The target is a demethylmenaquinone methyltransferase from Planctomycetota. Its site is a largely helical surface of tryptophans, leucines and phenylalanines, along with several arginines and a proline-containing loop.

Target sequence: MIDLSKPISRWSDLRILWHLLCSPVHGDTHERRLENFYRGQANDYDSFRARMLHGRSDLIAWIPFPDQGIWVDMGAGTGHNLFAAGPRAVKMNQIHLVDLSSSLLQVAQQRIQANQIDNAQIHHTDATLLDLPDASVDVVTFSYSLTMIPDWFAAIETAHRILKPGGLIAVTDFYVSRKHADTDRRQHGWLRRSFWSLWFAADNVFLNGDHLAMLDRRFEIQRCEERLGSVPYLPMARAPYYLFMGRKADSTPIATPTLQVSADTNLSAPNRPDRVH

Starting minibinder, 92 residues: SVKDRFKELLKEQFEDLVSRGVFSGYEELSDEEILSRFNSSLDRVYETGRYEDADELVEFLFDLAPTVEGEDDDDLFELTVQIIMTYIKFFN

A model of the two together, with the target as the first chain:
């Protein structure tokens, strides 16, 4: 019995939701409820998944977009990040929206045209194949896209390559916690978190603890938050996600002295006796 | 299968709770009996897909809950949510 005049514990709330979602009431009503909630149209599932994509606007708010800079959004979809940046995006020189879905990019194109945005270009291509010059970009973002890129390592390497020294990468996605062994508590937490890995893998979304580890290795961390996000219709269920912002190191590769090739190369040529030795 | 992988993962998580003495306050059953009851109930849920079998399992977890405190209560609550989510995914 539910007494609405008394506080309801989370366990009582869960019992109520269990019966509301799963208890047979009427055969056709039960099946209709389940189809509306979980199975049915691809649109219903896509809408459900979209409501789980926490932190996207927060990530964009973290980024100090430079005026007249260049921004690449990897897995841009319908352009959510572009519009979350709002007036700050308008001040940039060029924005590249990259995605494999032509239907999502068509929506992004329509939104760009309707809002008279003239500094955004759409690229229907794989993130790993994006052909931009080395060290030409100020900001690269991934929002819920790395977990859907099979060669995620190459995608992060592409981001690192095209970023200028001092440029920023910003990423938000679902994940599993780090694998570094700790006492029994870390191992237990890993087993519990493995549930979400399996849950998303059933839908070809591959959670990976190595994404954060690679980001931390390749970039100087500026900000990182590990969070839990609610699930629609099951507010006590929480899926792990993170926000990461990192900076590409200021120094260029040792080949940077080739900016002044004639002078530095001759002085730095270790195998030559004296430049003429 | 994916479904069998979920079942085994859920069993592993519950076994871990039992092995840490989480249910020592539940005096009606020993740890061995608690583990055996969970495992057999979960097997039955995954074999039959019947609401009645799932409800029996979920109600058992609700019976265990008052004896569990702190972070262990969080662990049991999350496991219970996972059981409900997988039931909806595979059998509803």
């Amino acid at each position: 019995m539910i007494d609405l005049s008394k506080p309801i514990s989370r366990w009582s709330d869960l019992r109520i939701l269990w019966h509301l979602l799963c208890s047979p009431v009427h055969g056709d009503t039960h099946e209709r409820r389940l189809e509306n909630f979980y199975r049915g149209q691809a649109n219903d599932y896509d809408s459900f998944r979209a409501r789980m994509l926490h932190g996207r606007s927060d990530l964009i708010a973290w980024i100090p977009f430079p005026d007249q800079g260049i921004w690449v959004d990897m897995g841009a979809g319908t352009g959510h990040n572009l519009f979350a940046a709002g007036p700050r995006a308008v001040k940039m020189n060029q924005i590249h929206l990259v995605d494999l879905s032509s239907s999502l990019l068509q929506v992004a194109q329509q939104r760009i045209q309707a809002n008279q945005i003239d500094n955004a270009q759409i690229h229907h291509t794989d993130a790993t194949l994006l052909d931009l010059p080395d060290a030409s970009v100020d900001v690269v973002t991934f929002s819920y896209s790395l977990t859907m890129i099979p060669d995620w390592f190459a995608a992060i390497e592409t981001a690192h390559r095209i970023l200028k020294p001092g440029g920023l990468i910003a990423v938000t996605d679902f994940y599993v916690s780090r694998k570094h062994a700790d006492t029994d508590r870390r191992q237990h937490g890993w087993l519990r978190r493995s549930f979400w890995s399996l849950w998303f893998a059933a839908d070809n979304v591959f959670l990976n603890g190595d994404h954060l580890a690679m980001l931390d290795r390749r970039f100087e961390i500026q900000r990182c938050e590990e969070r839990l996000g609610s699930v629609p219709y099951l507010p006590m269920a929480r899926a792990p996600y993170y926000l990461f912002m990192g900076r590409k190191a200021d120094s260029t590769p040792i080949a940077t002295p080739t900016l002044q090739v004639s002078a530095d190369t001759n002085l730095s040529a270790p195998n030559r006796p004296d430049r003429v030795h | 299968s994916v479904k069998d992988r979920f079942k085994e993962l859920l069993k592993e998580q519950f076994e871990d709770l039992v092995s840490r003495g989480v249910f020592s306050g539940y005096e009606e059953l020993s740890d061995e009996e608690i583990l055996s009851r969970f495992n057999s109930s979960l097997d039955r849920v995954y074999e039959t897909g019947r609401y009645e079998d799932a409800d029996e399992l979920v109600e058992f977890l609700f019976d265990l809950a008052p004896t569990v405190e702190g972070e262990d209560d969080d662990d049991l609550f999350e496991l219970t949510v996972q059981i409900i989510m997988t039931y909806i995914k595979f059998f509803n």

Every structure and outcome here is computed, not measured. Mutations are always in the binder, which meets the target through helices 1, 3 and 4. Each trial builds on the running best, and its mutations carry forward only if they are favored.

## Trial 1: Position 78

Glu78 to Gln neutralizes a side chain that forms a salt bridge with target Arg192. The calculation is indifferent. Gln78 only grazes the target, so that salt bridge appears dispensable.

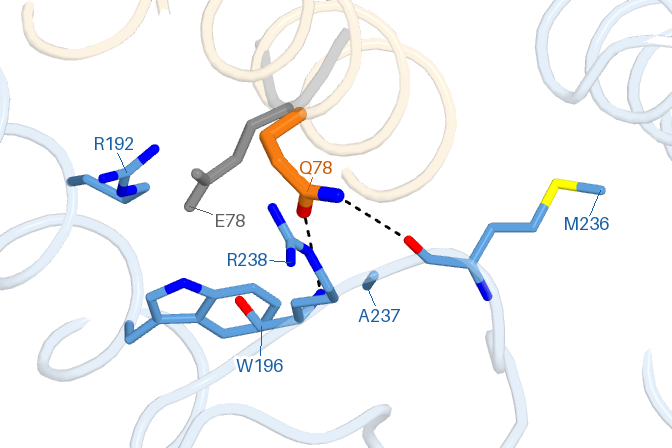
Glu78 to Gln, with the old side chain in gray, the new one in orange, and target residues including Arg192 and Met236 in blue. In every panel, a dashed line is a polar contact in that particular model; the text follows the consensus of the predictions, so the two can differ.

## Trial 2: Positions 55, 67 and 83

This trial combines Asp55 to Asn, Thr67 to Val and Ile83 to Val. Only Asp55 has a steady contact, a hydrogen bond to target Trp18. The result is neither favored nor disfavored. Asn55 keeps the bond and neither valine engages the target, which probably explains the tie.

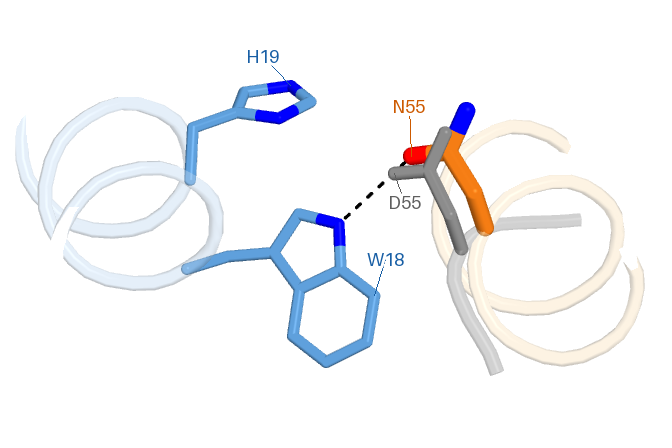
Asp55 to Asn beside target Trp18 and His19.

## Trial 3: Position 80

Thr80 to Asn changes a residue resting against target Trp11 and Leu14. The design stays level with the running best. Asn80 retains only the tryptophan contact, suggesting some tolerance here.

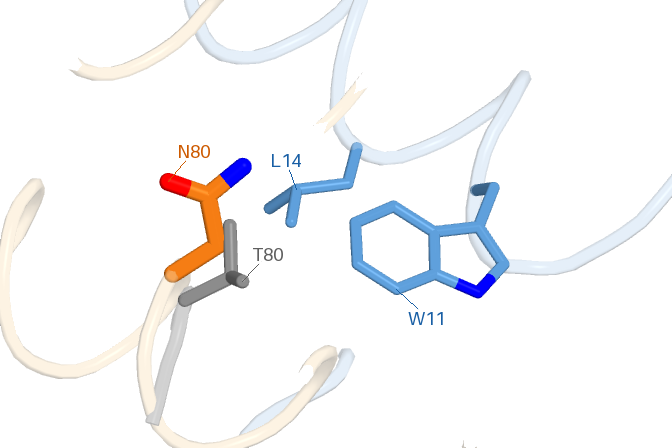
Thr80 to Asn with target Trp11 and Leu14.

## Trial 4: Positions 51, 54 and 77

Tyr51 to Trp, Ala54 to Glu and Phe77 to Met come together. Tyr51 and Ala54 both touch target Trp18, and Tyr51 also reaches target His19 and Cys22 through Pro24. Phe77 lies against target Arg10, Trp11, Leu14 and Met236.

The calculation has no preference. Trp51 keeps only target Pro24, Glu54 stays on Trp18, and Met77 loses Leu14. The contacts do not explain why these losses are tolerated.

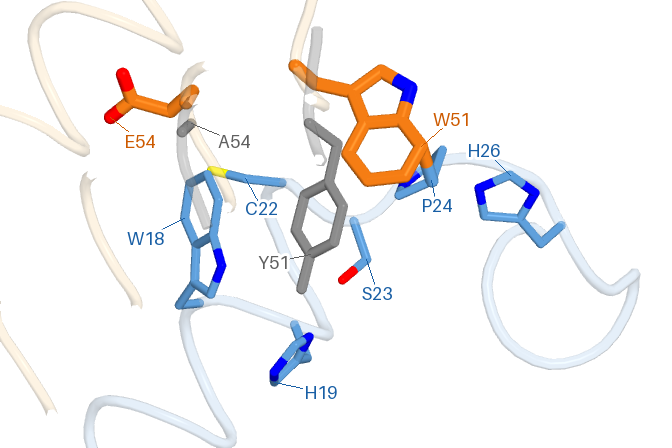
Tyr51 to Trp and Ala54 to Glu near target Trp18, Cys22 and Pro24.

## Trial 5: Position 13

Gln13 to Arg adds a charge where the binder touches target Leu191. It is another draw. Arg13 also reaches target Arg192, where repulsion may cancel the extra packing.

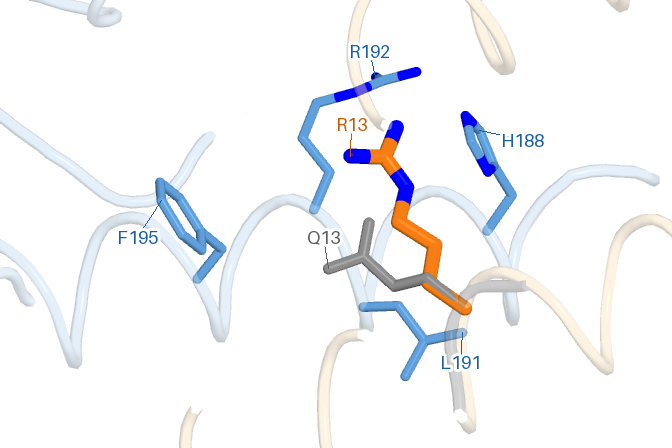
Gln13 to Arg near target Leu191 and Arg192.

## Trial 6: Positions 58, 62 and 92

The mutations are Val58 to Ile, Phe62 to Glu and Asn92 to Trp. Val58 touches target Trp18, Phe62 covers target Trp11, Leu14 and Arg15, and Asn92 just brushes the surface.

Neither design is favored over the other. Ile58 stays on target Trp18, and Trp92 meets target Cys22. Glu62 forms a salt bridge with target Arg15 while binder Glu59 loses its own, so gains and losses may balance.

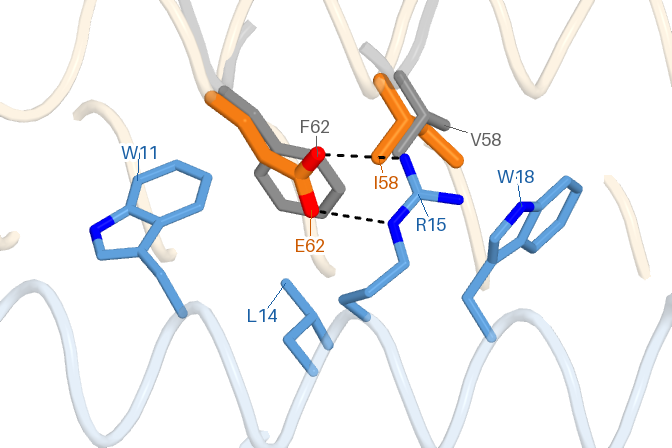
Phe62 to Glu and Val58 to Ile with target Trp11, Leu14, Arg15 and Trp18.

## Trial 7: Position 82

Gln82 to Phe replaces a polar side chain lying against target Phe195. The calculation strongly favors it, making it the new running best.

Phe82 nestles among target Leu191, Phe195 and Trp196, and binder helix 1 picks up target Trp190. A nonpolar ring likely suits this greasy patch better than an amide, which gives up hydrogen bonds to water when buried.

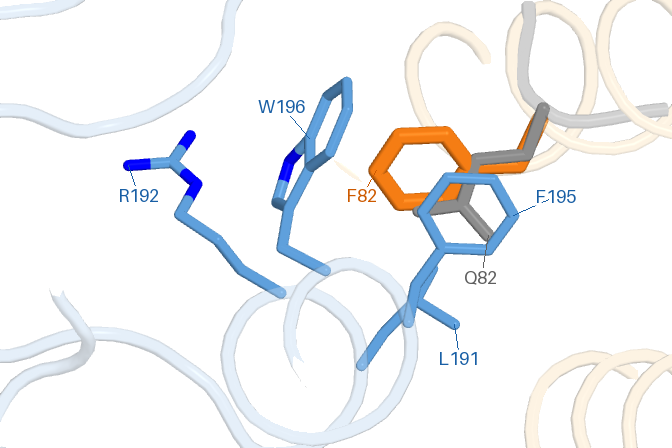
Gln82 to Phe among target Leu191, Arg192, Phe195 and Trp196.

## Trial 8: Positions 13, 68, 73 and 77

Gln13 to Glu joins Val68 to Leu, Asp73 to Ala and Phe77 to Tyr. Gln13 touches target Trp190 and Leu191, while Val68 has no lasting contact. Asp73 pairs with target Arg10 and hydrogen-bonds to Trp11, both of which Phe77 also touches.

The combination is disfavored. Ala73 loses both polar interactions, Glu13 loses target Trp190, and Tyr77 loses target Met236. Any of these could contribute.

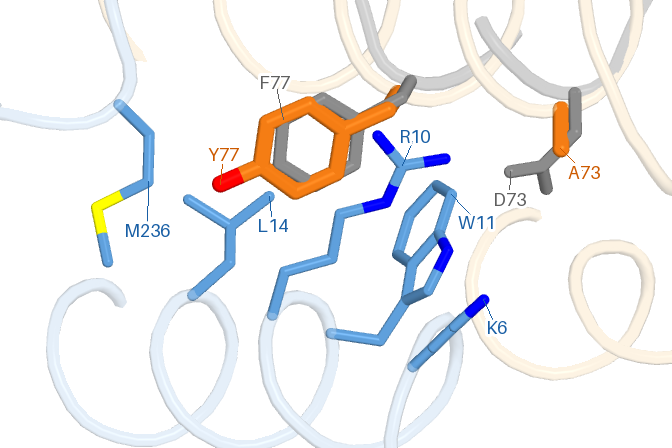
Phe77 to Tyr and Asp73 to Ala near target Arg10, Trp11 and Met236.

## Trial 9: Position 77

Phe77 to Tyr now comes alone, adding a hydroxyl to the ring between target Arg10, Trp11, Leu14 and Met236. The calculation disfavors it. Tyr77 keeps the first three contacts but loses the methionine. In this setting, the hydroxyl may be buried without a partner.

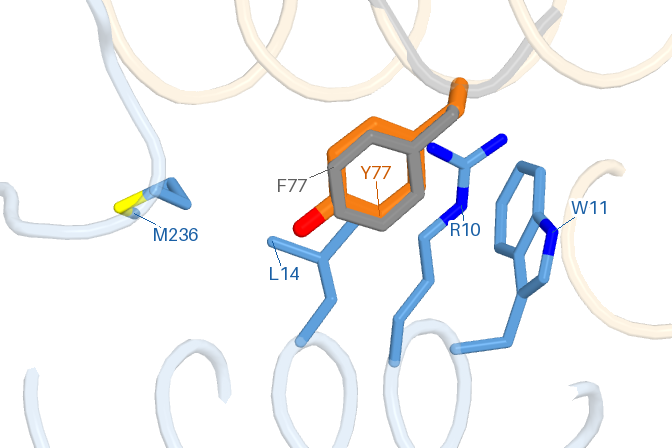
Phe77 to Tyr with target Arg10, Trp11, Leu14 and Met236.

## Trial 10: Positions 12, 58, 59 and 77

Glu12 to Asp, Val58 to Asn and Glu59 to Phe accompany Phe77 to Tyr. Glu12 touches target Trp190, Val58 touches target Trp18, Glu59 pairs with target Arg15, and Phe77 sits as before.

This set is disfavored by the calculation. The binder shifts, Asp12 hardly reaches the target, and Phe59 forfeits the salt bridge. Those losses may outweigh a new hydrogen bond from Asn58 to target Trp18. Tyr77 keeps all four neighbors but makes no hydrogen bond to them.

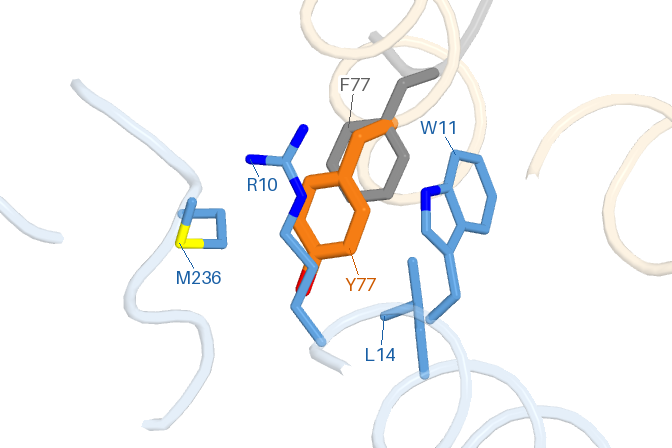
Phe77 to Tyr in this combination, beside target Arg10, Trp11, Leu14 and Met236.

## Trial 11: Positions 73, 81 and 84

Next are Asp73 to Asn, Val81 to Tyr and Ile84 to Met. Asp73 holds target Arg10 and Trp11. Val81 touches target Leu14, Met236 and Ala237, and Ile84 touches target Leu14 and Trp18.

The calculation strongly disfavors the trio. The new residues keep those neighbors, and Tyr81 hydrogen-bonds to the backbone of target Pro235. However, the salt bridge at 73 becomes a hydrogen bond, and binder Met85 and Tyr87 lose contacts. The added bulk may disturb nearby packing in this arrangement.

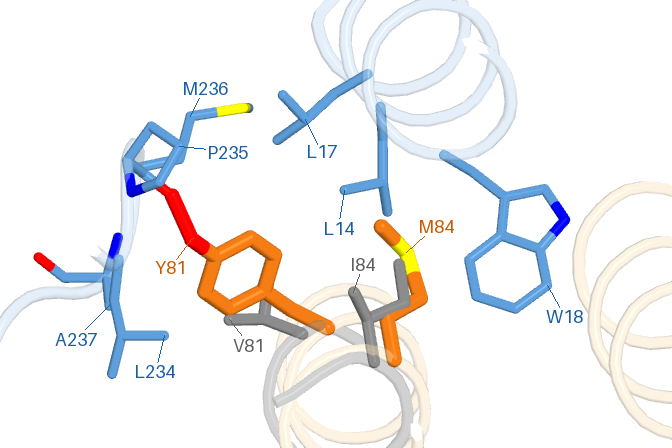
Val81 to Tyr and Ile84 to Met near target Leu14, Trp18 and Pro235.

## Trial 12: Positions 13, 77, 81 and 84

Gln13 to Met is combined with Phe77 to Tyr, Val81 to Tyr and Ile84 to Met. Gln13 lies on target Trp190 and Leu191. The other three share target Leu14, with Phe77 and Val81 also touching target Met236.

Together they are favored, and all four enter the running best. Tyr77 now hydrogen-bonds to the backbone of target Tyr233. Tyr81 does the same with target Pro232 and reaches target Phe48. Met84 adds target Leu17, while Met13 keeps target Leu191.

Three of these mutations appear in disfavored designs above. Plausibly, the two tyrosines together engage the loop in a way neither does separately, though the methionines may share the credit.

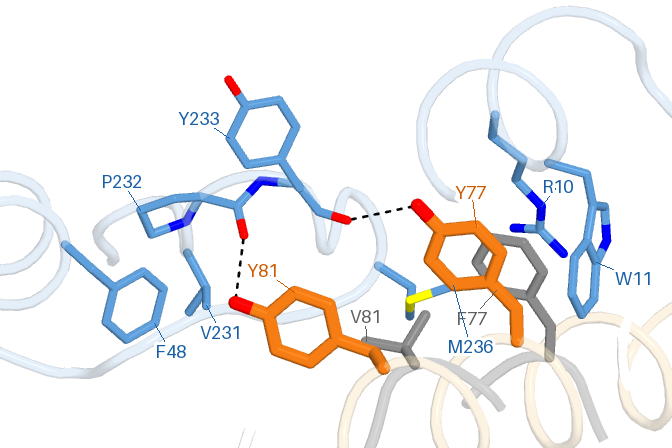
Phe77 to Tyr and Val81 to Tyr with target Phe48, Pro232 and Tyr233.

## Trial 13: Positions 55, 73 and 88

Asp55 to Arg, Asp73 to Asn and Ile88 to Lys make the binder more positive. Asp55 hydrogen-bonds to target Trp18, Asp73 engages target Lys6, Arg10 and Trp11, and Ile88 rests on target Leu21 and Cys22.

The calculation favors this design, which becomes the running best. Lys88 hydrogen-bonds to the backbone of target Leu21 and lies against target Tyr45. Asn73 hydrogen-bonds to target Arg10 and Trp11, while Arg55 makes little contact. Lysine's long reach and polar tip may explain the gain, but its effect is not isolated.

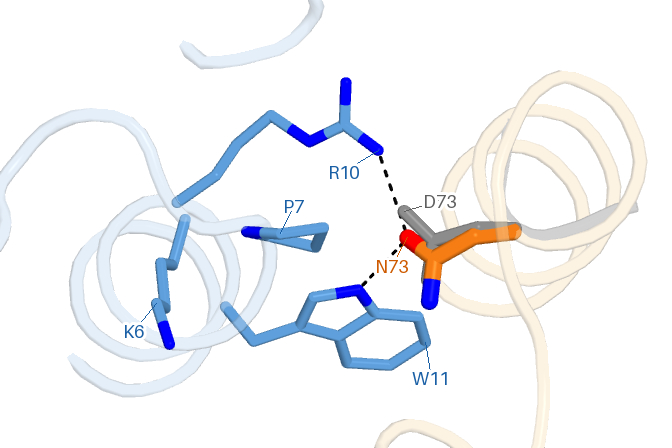
Asp73 to Asn beside target Lys6, Arg10 and Trp11.

## Trial 14: Positions 55, 73, 75 and 81

Two reversions, Arg55 to Asp and Tyr81 to Val, join Asn73 to Glu and Asp75 to Glu. Arg55 skims target Trp18, and Tyr81 spans target Leu14, Leu17 and the Pro232 loop. Asn73 bonds to target Arg10 and Trp11, and Asp75 pairs with target Arg186.

The result is strongly disfavored. Asp55 regains its hydrogen bond and Glu73 keeps target Trp11, but Glu75 loses the salt bridge. Val81 makes no hydrogen bond to the loop, and the unchanged binder Tyr77 loses its own. This supports the idea that the tyrosines cooperate, although four simultaneous mutations leave the cause uncertain.

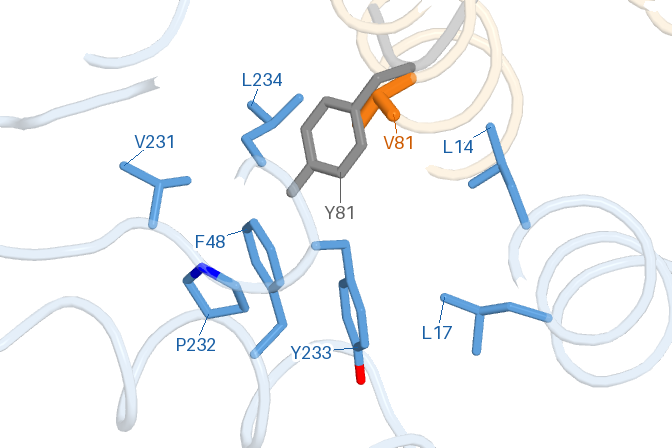
Tyr81 to Val near target Leu14, Leu17, Pro232 and Tyr233.

## What this target wants

The overall best comes from trial 13 and is strongly favored over the start, with a confidently predicted interface. It carries Gln13 to Met, Asp55 to Arg, Asp73 to Asn, Phe77 to Tyr, Val81 to Tyr, Gln82 to Phe, Ile84 to Met and Ile88 to Lys.

Final sequence: SVKDRFKELLKEMFEDLVSRGVFSGYEELSDEEILSRFNSSLDRVYETGRYEDARELVEFLFDLAPTVEGEDNDDLYELTYFIMMTYKKFFN

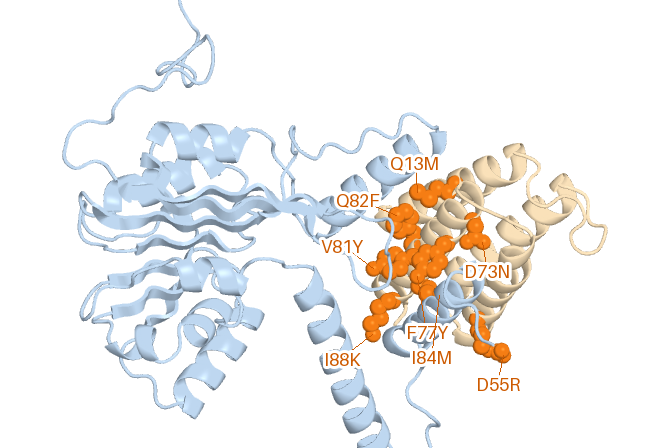
The final complex, with the target in pale blue, the binder in pale orange and the mutated side chains as orange spheres.

The predictions favor an interface carried by binder helix 4. The clearest preference is for an aromatic ring at 82, against target Phe195 and Trp196. Tyrosines at 77 and 81 are favored as a pair that bonds to the target loop's backbone, in the company of methionines at 13 and 84. Lys88 and Asn73, favored together with Arg55, provide hydrogen bonds toward either end of the helix.

Around this core, binder Phe6 and Leu9 cover target Phe195, while binder Tyr51, Val58 and Phe62 line the target helix bearing Trp11 and Trp18. Several substitutions at 51, 58, 62, 78 and 80 make little difference.

The predictions argue against installing either tyrosine without the other. Sets that remove the polar contacts at 59 or 73, or the salt bridge at 75, are also disfavored, though none of those losses is tested alone.